# Varying a minibinder against a DUF6527 family protein

A tryptophan sits on a strand at the centre of this story's target site, which also takes in loops rich in acidic and basic residues. The target is a DUF6527 family protein from Flavobacteriaceae, possibly a single domain of it, and the binder is a 79-residue minibinder. All structures and changes in binding here are computed, and none is measured.

Target sequence: MRALRNIIQNISTHFPWNRYTFRYVEDIPEYPARRILYIVGSIKSSWLLFFKCPCGCDKVIHLNLMEDESPRWSYTMIRNRVNIAPSIHRLKGCKSHFWIKKGRIIWCFH

Starting binder: QKFIKVKFPDEELNYDIIIIKKRKSIHVLLKNEKGEQYLWQFKLTKKGLVRIELPSNFGEVPPEAEELADRVVIEFLAQ

Here is the predicted structure of the unmutated complex.
Amino acid sequence: MRALRNIIQNISTHFPWNRYTFRYVEDIPEYPARRILYIVGSIKSSWLLFFKCPCGCDKVIHLNLMEDESPRWSYTMIRNRVNIAPSIHRLKGCKSHFWIKKGRIIWCFH
Amino acid sequence: QKFIKVKFPDEELNYDIIIIKKRKSIHVLLKNEKGEQYLWQFKLTKKGLVRIELPSNFGEVPPEAEELADRVVIEFLAQ
């Protein structure tokens, strides 16, 4: 049953209205909106990705973009859609594990 | 923005420390040996520093990490 639920859940994230948008910001927002990826820093020097966890919990995720710090994530933009690598695996809390590809959440199930 | 790695001479700390300094805000990032990271945002106001609480990806923030972040900002601004 877990495998079927995983397939159904990933299908729903494929629809265009469930895609994440992005917003460049200078500072971390106090009241982040759902399904927005905040790219924090100056226009030419982003240092943090910040967004609400896609699982629907109240927690936020911040991902390091600085090249000389580990662990590190990177993003690319293709047709105004964000791709993030590597995958995001929360080790505590909801323990969500997913990719962000073309603004979609692609769930990884165990 | 400006990225500053901070060291305290003659002190063995369990965290790598990075300050991200902007015109009206300071972020402090602490990273321990396990790679767990804790992040604070401080706003520079006329009335002083205002700390904005951010949720942690890595569970409860250890009390010593919070104390270190406050110390880092205070000493940075005292320069």
């Amino acid at each position: 049953m877990r495998a079927l639920r995983n397939i159904i859940q990933n299908i729903s994230t494929h629809f265009p209205w469930n895609r994440y948008t992005f917003r460049y910001v200078e500072d971390i927002p106090e009241y982040p909106a759902r399904r927005i990826l905040y790219i924090v820093g100056s226009i030419k020097s982003s240092w943090l990705l910040f967004f609400k966890c896609p699982c629907g919990c109240d927690k936020v995720i911040h991902l390091n973009l600085m090249e000389d710090e580990s662990p590190r994530w990177s993003y690319t933009m293709i047709r105004n859609r964000v791709n993030i690598a590597p995958s995001i695996h929360r080790l505590k809390g909801c323990k969500s594990h997913f990719w962000i590809k073309k603004g979609r959440i692609i769930w990884c199930f165990h | 923005q400006k990225f500053i790695k901070v060291k305290f001479p003659d002190e063995e700390l369990n965290y790598d420390i990075i300050i991200i300094k902007k015109r009206k805000s300071i972020h402090v990032l602490l990273k321990n040996e396990k790679g767990e990271q804790y992040l604070w945002q401080f706003k520079l106001t006329k009335k002083g520093l205002v700390r904005i609480e951010l949720p942690s990806n890595f569970g409860e923030v250890p009390p010593e990490a919070e104390e270190l972040a406050d110390r880092v900002v205070i000493e940075f601004l005292a320069q």

Every substitution is in the binder, and each variant is compared with the incumbent, the best design so far.

## 1. K5N

K5N, in the first strand, ranks lower than the starting design. Neither sequence can be placed reliably on the target, so contacts offer no explanation.

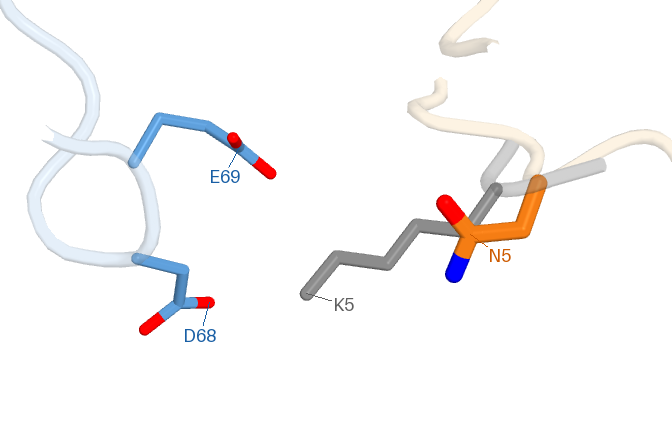
K5N with target D68 and E69; in close-ups the old side chain is gray, the new one orange and target residues blue. Each close-up shows one of several predicted models, with close polar atoms joined by dashes; the text goes by what most predictions agree on, which may be fewer bonds.

## 2. K22S

With K22S, in a loop, the modelled interface improves greatly, and the variant becomes the incumbent. The binder now docks convincingly, with serine hydrogen-bonded to target D27. A short hydroxyl side chain probably fits against this acidic loop where a long lysine cannot.

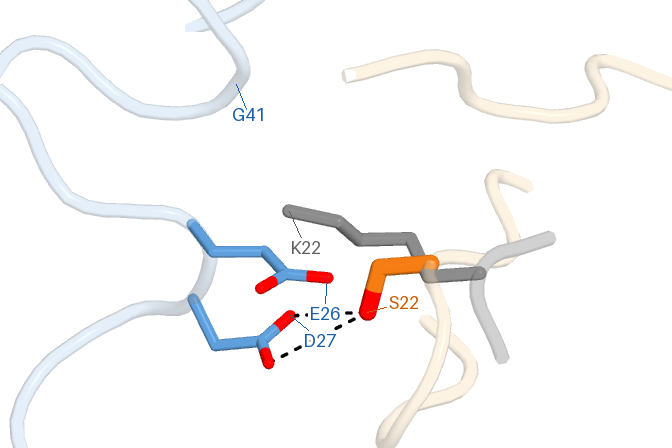
K22S with target E26, D27 and G41.

## 3. N57Q

N57Q leaves predicted affinity about level and is not kept. The loop asparagine only grazes target V60, H62 and R90. Glutamine rests against V60 and H62 and hydrogen-bonds to H62, while its backbone bonds to R90, yet these contacts bring no evident benefit.

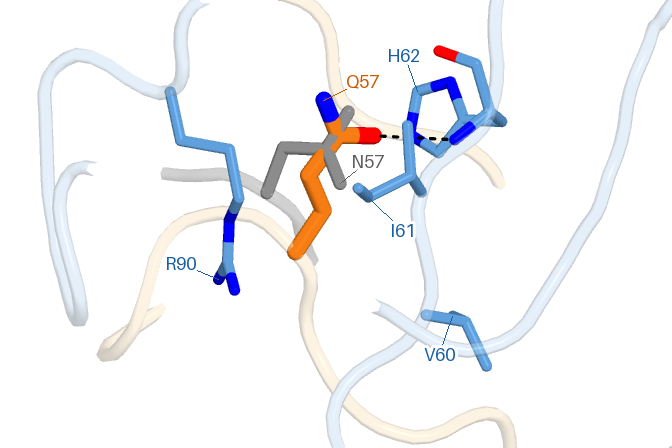
N57Q with target V60, H62 and R90.

## 4. F3V and E36Y

Together, F3V and E36Y are computed to be unfavorable. In the first strand, phenylalanine lies against target S45 and W47, whereas valine meets G41 instead. In the fourth, tyrosine gives up a salt bridge to target K92 and merely brushes L91. Either loss could be responsible.

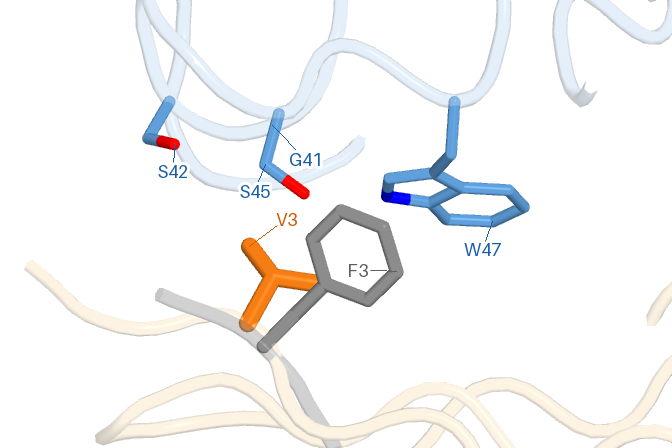
F3V with target G41, S45 and W47.

## 5. L29R and G59D

The variant with L29R and G59D ranks higher, and both are carried forward. On the third strand, a leucine that hardly reaches target H62 becomes an arginine paired with target E69. In a loop, aspartate forms a salt bridge to target K59 where glycine had no lasting contact. Both complement the local charge, though their contributions cannot be separated.

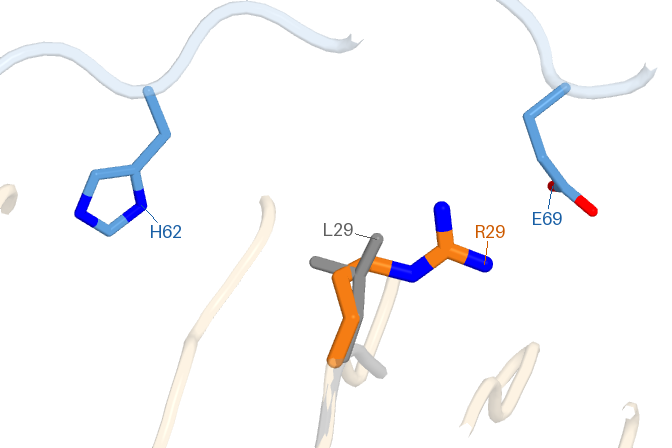
L29R with target H62 and E69.

## 6. K24E and Q41H

K24E with Q41H makes the design far less likely to bind, by the model. Glutamine on the fourth strand lies against target I28 and hydrogen-bonds to its backbone; histidine keeps only a glancing touch. Loop position 24 loses its faint contact with target E26 and D27, which may repel the new glutamate.

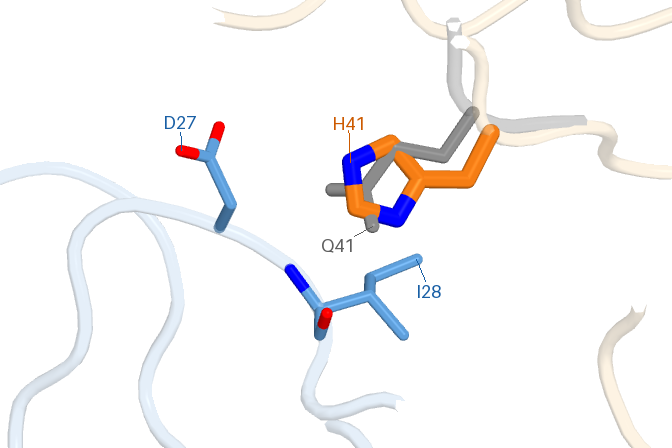
Q41H with target D27 and I28.

## 7. S22G

S22G lowers predicted affinity sharply. Serine sits against target E26 and hydrogen-bonds to D27, while glycine scarcely reaches either. Neighboring binder backbone groups bond to D27 instead, without rescuing the design. Since lysine also fares poorly, smallness alone seems insufficient, and the hydroxyl probably matters.

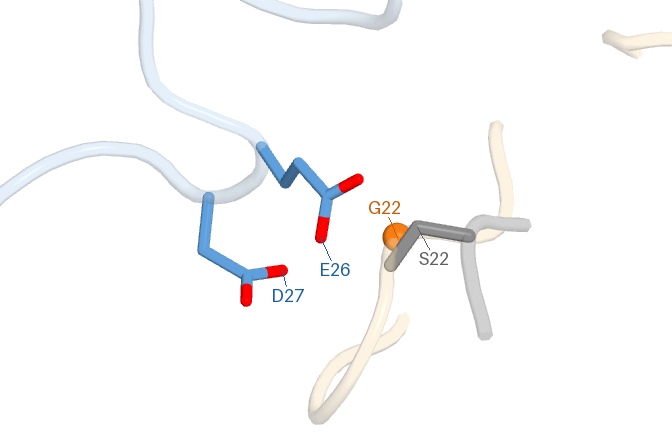
S22G with target E26 and D27.

## 8. Q1F and K31E

Under Q1F and K31E, the modelled interface deteriorates severely. The terminal glutamine's hydrogen bonds to target S45 give way to a ring lying on S45, S46 and W47. On the third strand, glutamate loses lysine's hydrogen bond to the target S70 backbone and brings negative charge toward an acidic loop. The blame cannot be divided.

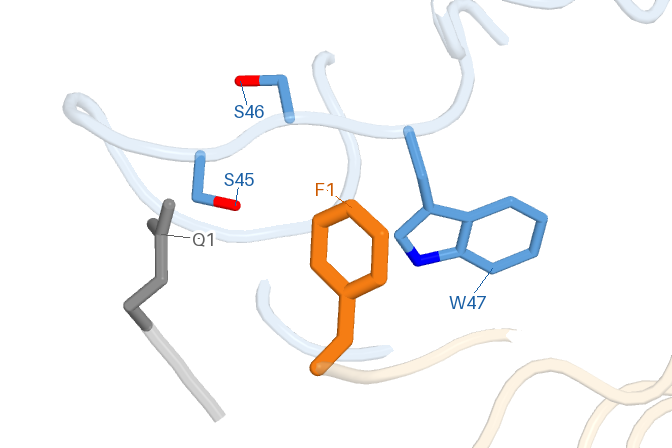
Q1F with target S45, S46 and W47, the old binder laid onto the new pose.

## 9. K5L and I18N

Combining K5L and I18N is computed to be strongly unfavorable. Lysine lies along target M66 and E69 and forms salt bridges with D68 and E69; leucine makes no stable contact. On the second strand, asparagine keeps isoleucine's contact with E69 and adds a hydrogen bond. The lost charge pairing is a plausible cause, though it is not isolated.

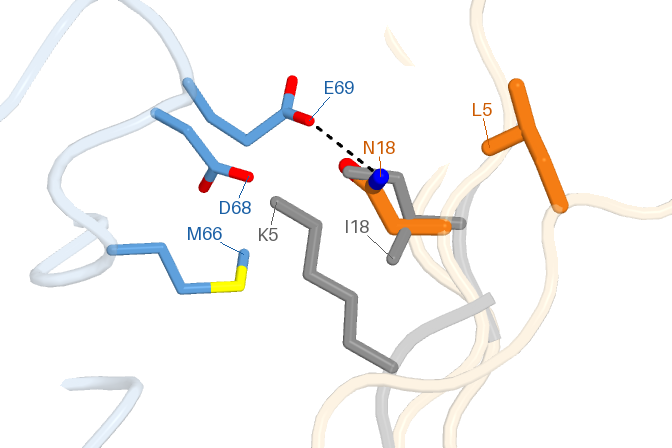
K5L and I18N with target M66, D68 and E69.

## 10. F58D

F58D raises predicted affinity and joins the incumbent. The loop phenylalanine leans on target K92, whereas aspartate nestles against target K59 and G93 and forms a salt bridge with R90. A carboxylate appears to suit this basic patch better than a ring, even though binder D59 loses its own salt bridge.

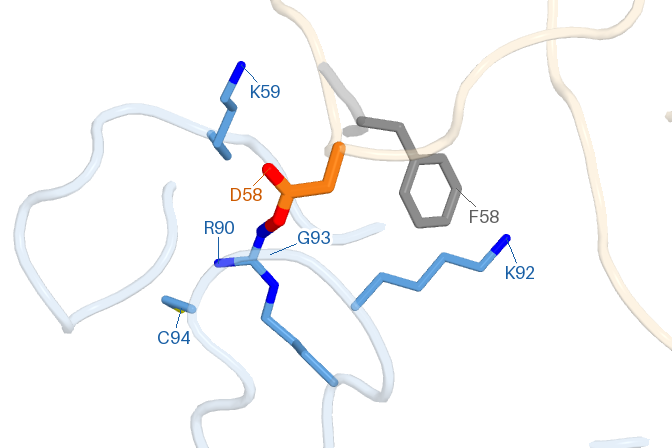
F58D with target K59, R90, K92 and G93.

## 11. H27Q

The H27Q variant ranks lower. On the third strand, histidine lies against target D27, I28 and W47. Glutamine keeps W47 and hydrogen-bonds to D27 but lets go of I28, suggesting that the flat ring fills this space better.

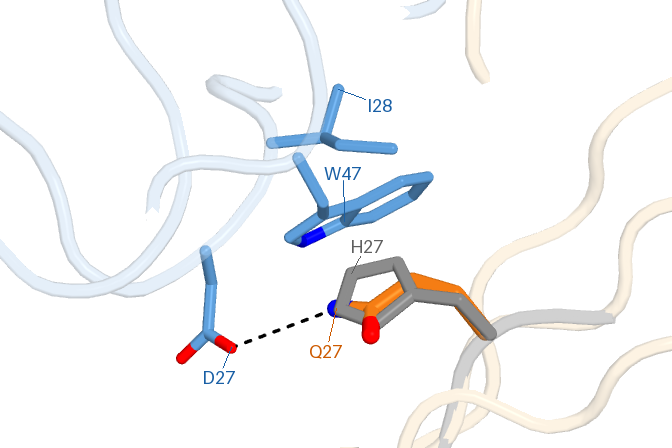
H27Q with target D27, I28 and W47.

## 12. E12G and E66Q

With E12G in a loop and E66Q in the helix, binding is less likely, by the model. Neither position holds a target contact before or after. Contacts shift elsewhere, with binder L39 leaving target L48, but no direct explanation emerges.

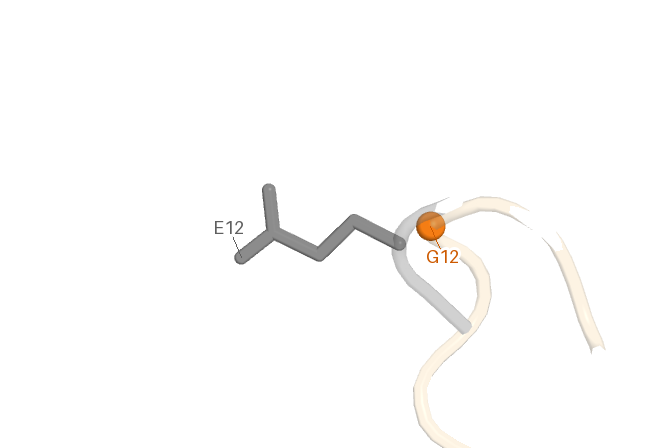
E12G, with no target residue close enough to draw.

## 13. S25A and S56N

S25A plus S56N causes the modelled interface to deteriorate. On the third strand, alanine still touches target D27 but lacks serine's hydrogen bond. In the loop, asparagine keeps the backbone pairing with target V60 but loses the hydrogen bond to K59. Either hydroxyl may be missed.

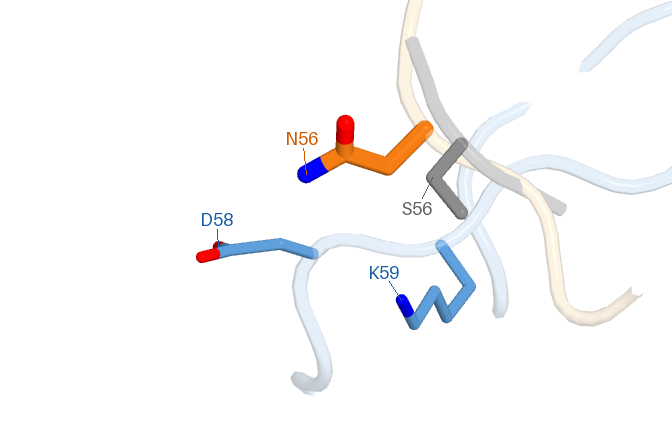
S56N with target D58 and K59.

## 14. P63K

P63K is computed to be roughly neutral, so the incumbent stays. Neither proline nor lysine engages the target from this helix position.

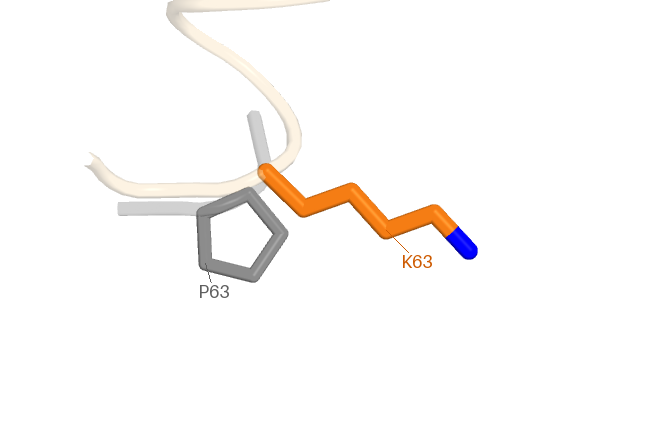
P63K, with no target residue close enough to draw.

## 15. R29P

R29P ranks far lower. Arginine's salt bridge to target E69 is gone, and the binder no longer docks reliably. Leucine allowed docking without that bridge, so proline probably also disrupts the strand, having no backbone NH to donate.

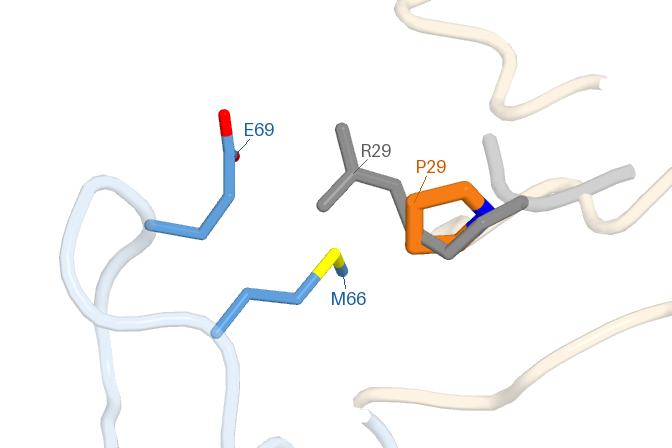
R29P with target M66 and E69, the variant laid onto the earlier design's pose.

## 16. R23K

For R23K, predicted affinity is essentially unchanged, and arginine stays. Lysine loses the packing and salt bridge with target E26 but keeps the backbone hydrogen bond, which may be this loop position's more important contribution.

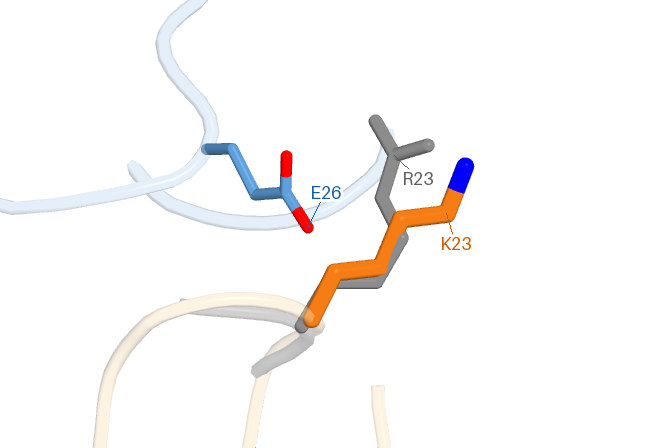
R23K with target E26.

## 17. S56D

S56D is computed to be unfavorable. Aspartate turns serine's hydrogen bond with target K59 into a salt bridge and keeps the backbone pairing with V60. Elsewhere, binder Q1 contacts rearrange and binder D16 approaches the like-charged target E69. These shifts may outweigh the new bridge.

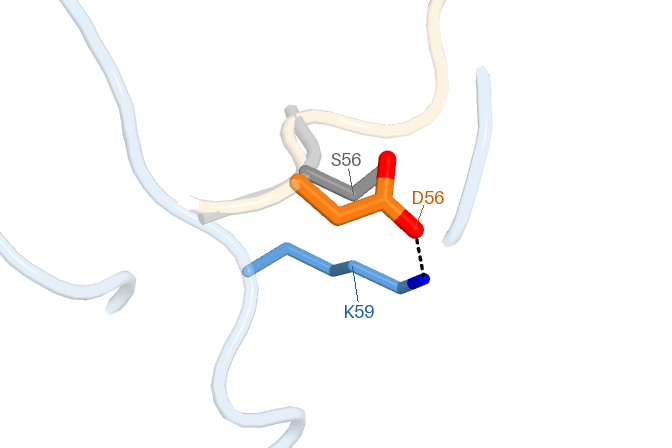
S56D with target K59.

## 18. F3W and Q41R

The pair F3W and Q41R ranks about the same and is not adopted. Tryptophan keeps phenylalanine's contacts with target W47 and M66, reaches S45 and E67, and hydrogen-bonds to D68. Arginine preserves the bond to the target I28 backbone and trades packing on I28 for a salt bridge with D27. Lost binder Q1 contacts may offset these gains.

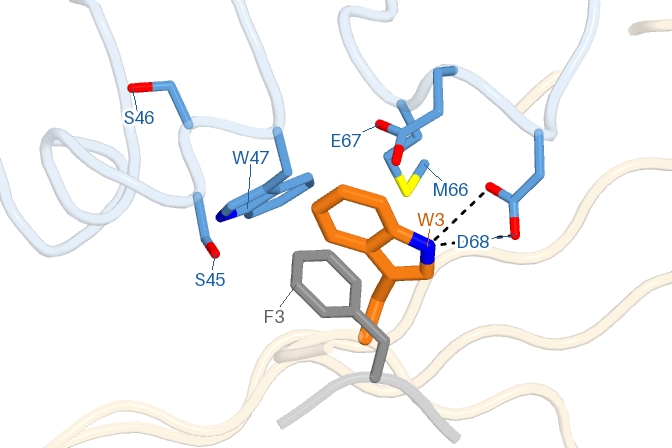
F3W with target S45, W47, M66 and D68.

## 19. Q37N

Q37N leaves the modelled interface no better or worse and is not kept. On the fourth strand, glutamine skims target S70 and P71, and asparagine only P71, so little seems to be at stake.

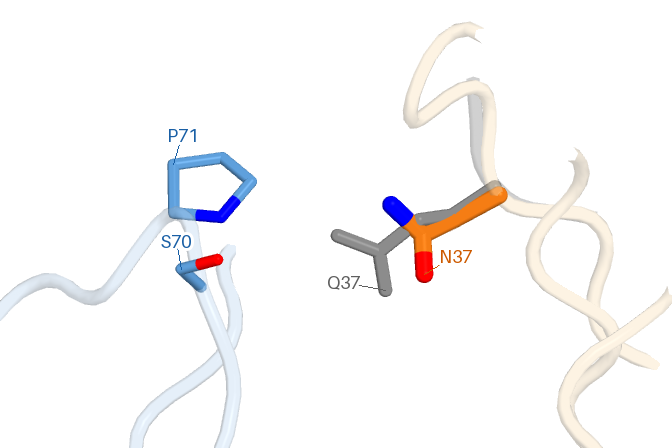
Q37N with target S70 and P71.

## The resulting design

The best design carries K22S, L29R, F58D and G59D. It ranks far higher than the start, and its interface is modelled with confidence.

Final binder: QKFIKVKFPDEELNYDIIIIKSRKSIHVRLKNEKGEQYLWQFKLTKKGLVRIELPSNDDEVPPEAEELADRVVIEFLAQ

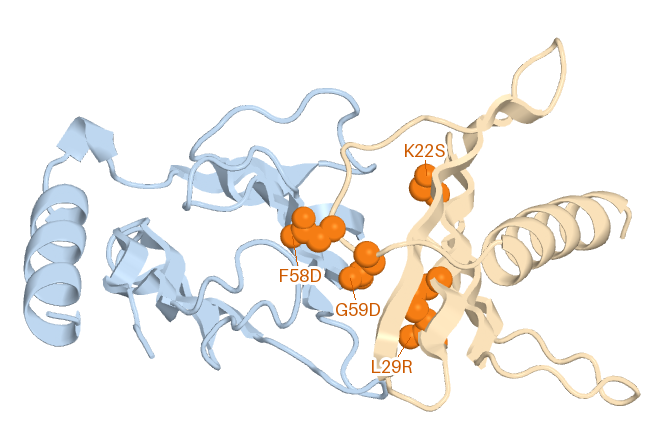
The final complex, with the target pale blue, the binder pale orange and side chains that differ from the start as orange spheres.

## What this target wants from a binder

At target E26 and D27, the predictions favor a small hydrogen-bonding side chain, most clearly serine at binder position 22. Binder S25 also bonds to D27, and Q41 to the neighboring I28 backbone. Target W47 and its hydrophobic surroundings are covered by binder F3, I20, H27 and L39, with a ring preferred over glutamine at position 27.

The predictions also favor matching charge patch by patch. Binder K5, R29 and K31 face the acidic loop around target E69, while binder D58 and E36 pair with target R90 and K92. Between these regions, serine at binder position 56 is favored beside target K59, though its backbone is what pairs with V60.

The predictions disfavor lysine or glycine at binder position 22, proline at 29 and aspartate at 56. Paired substitutions suggest, less certainly, keeping the lysines that face the target's acidic loops. Additional contacts alone do not reliably raise predicted affinity.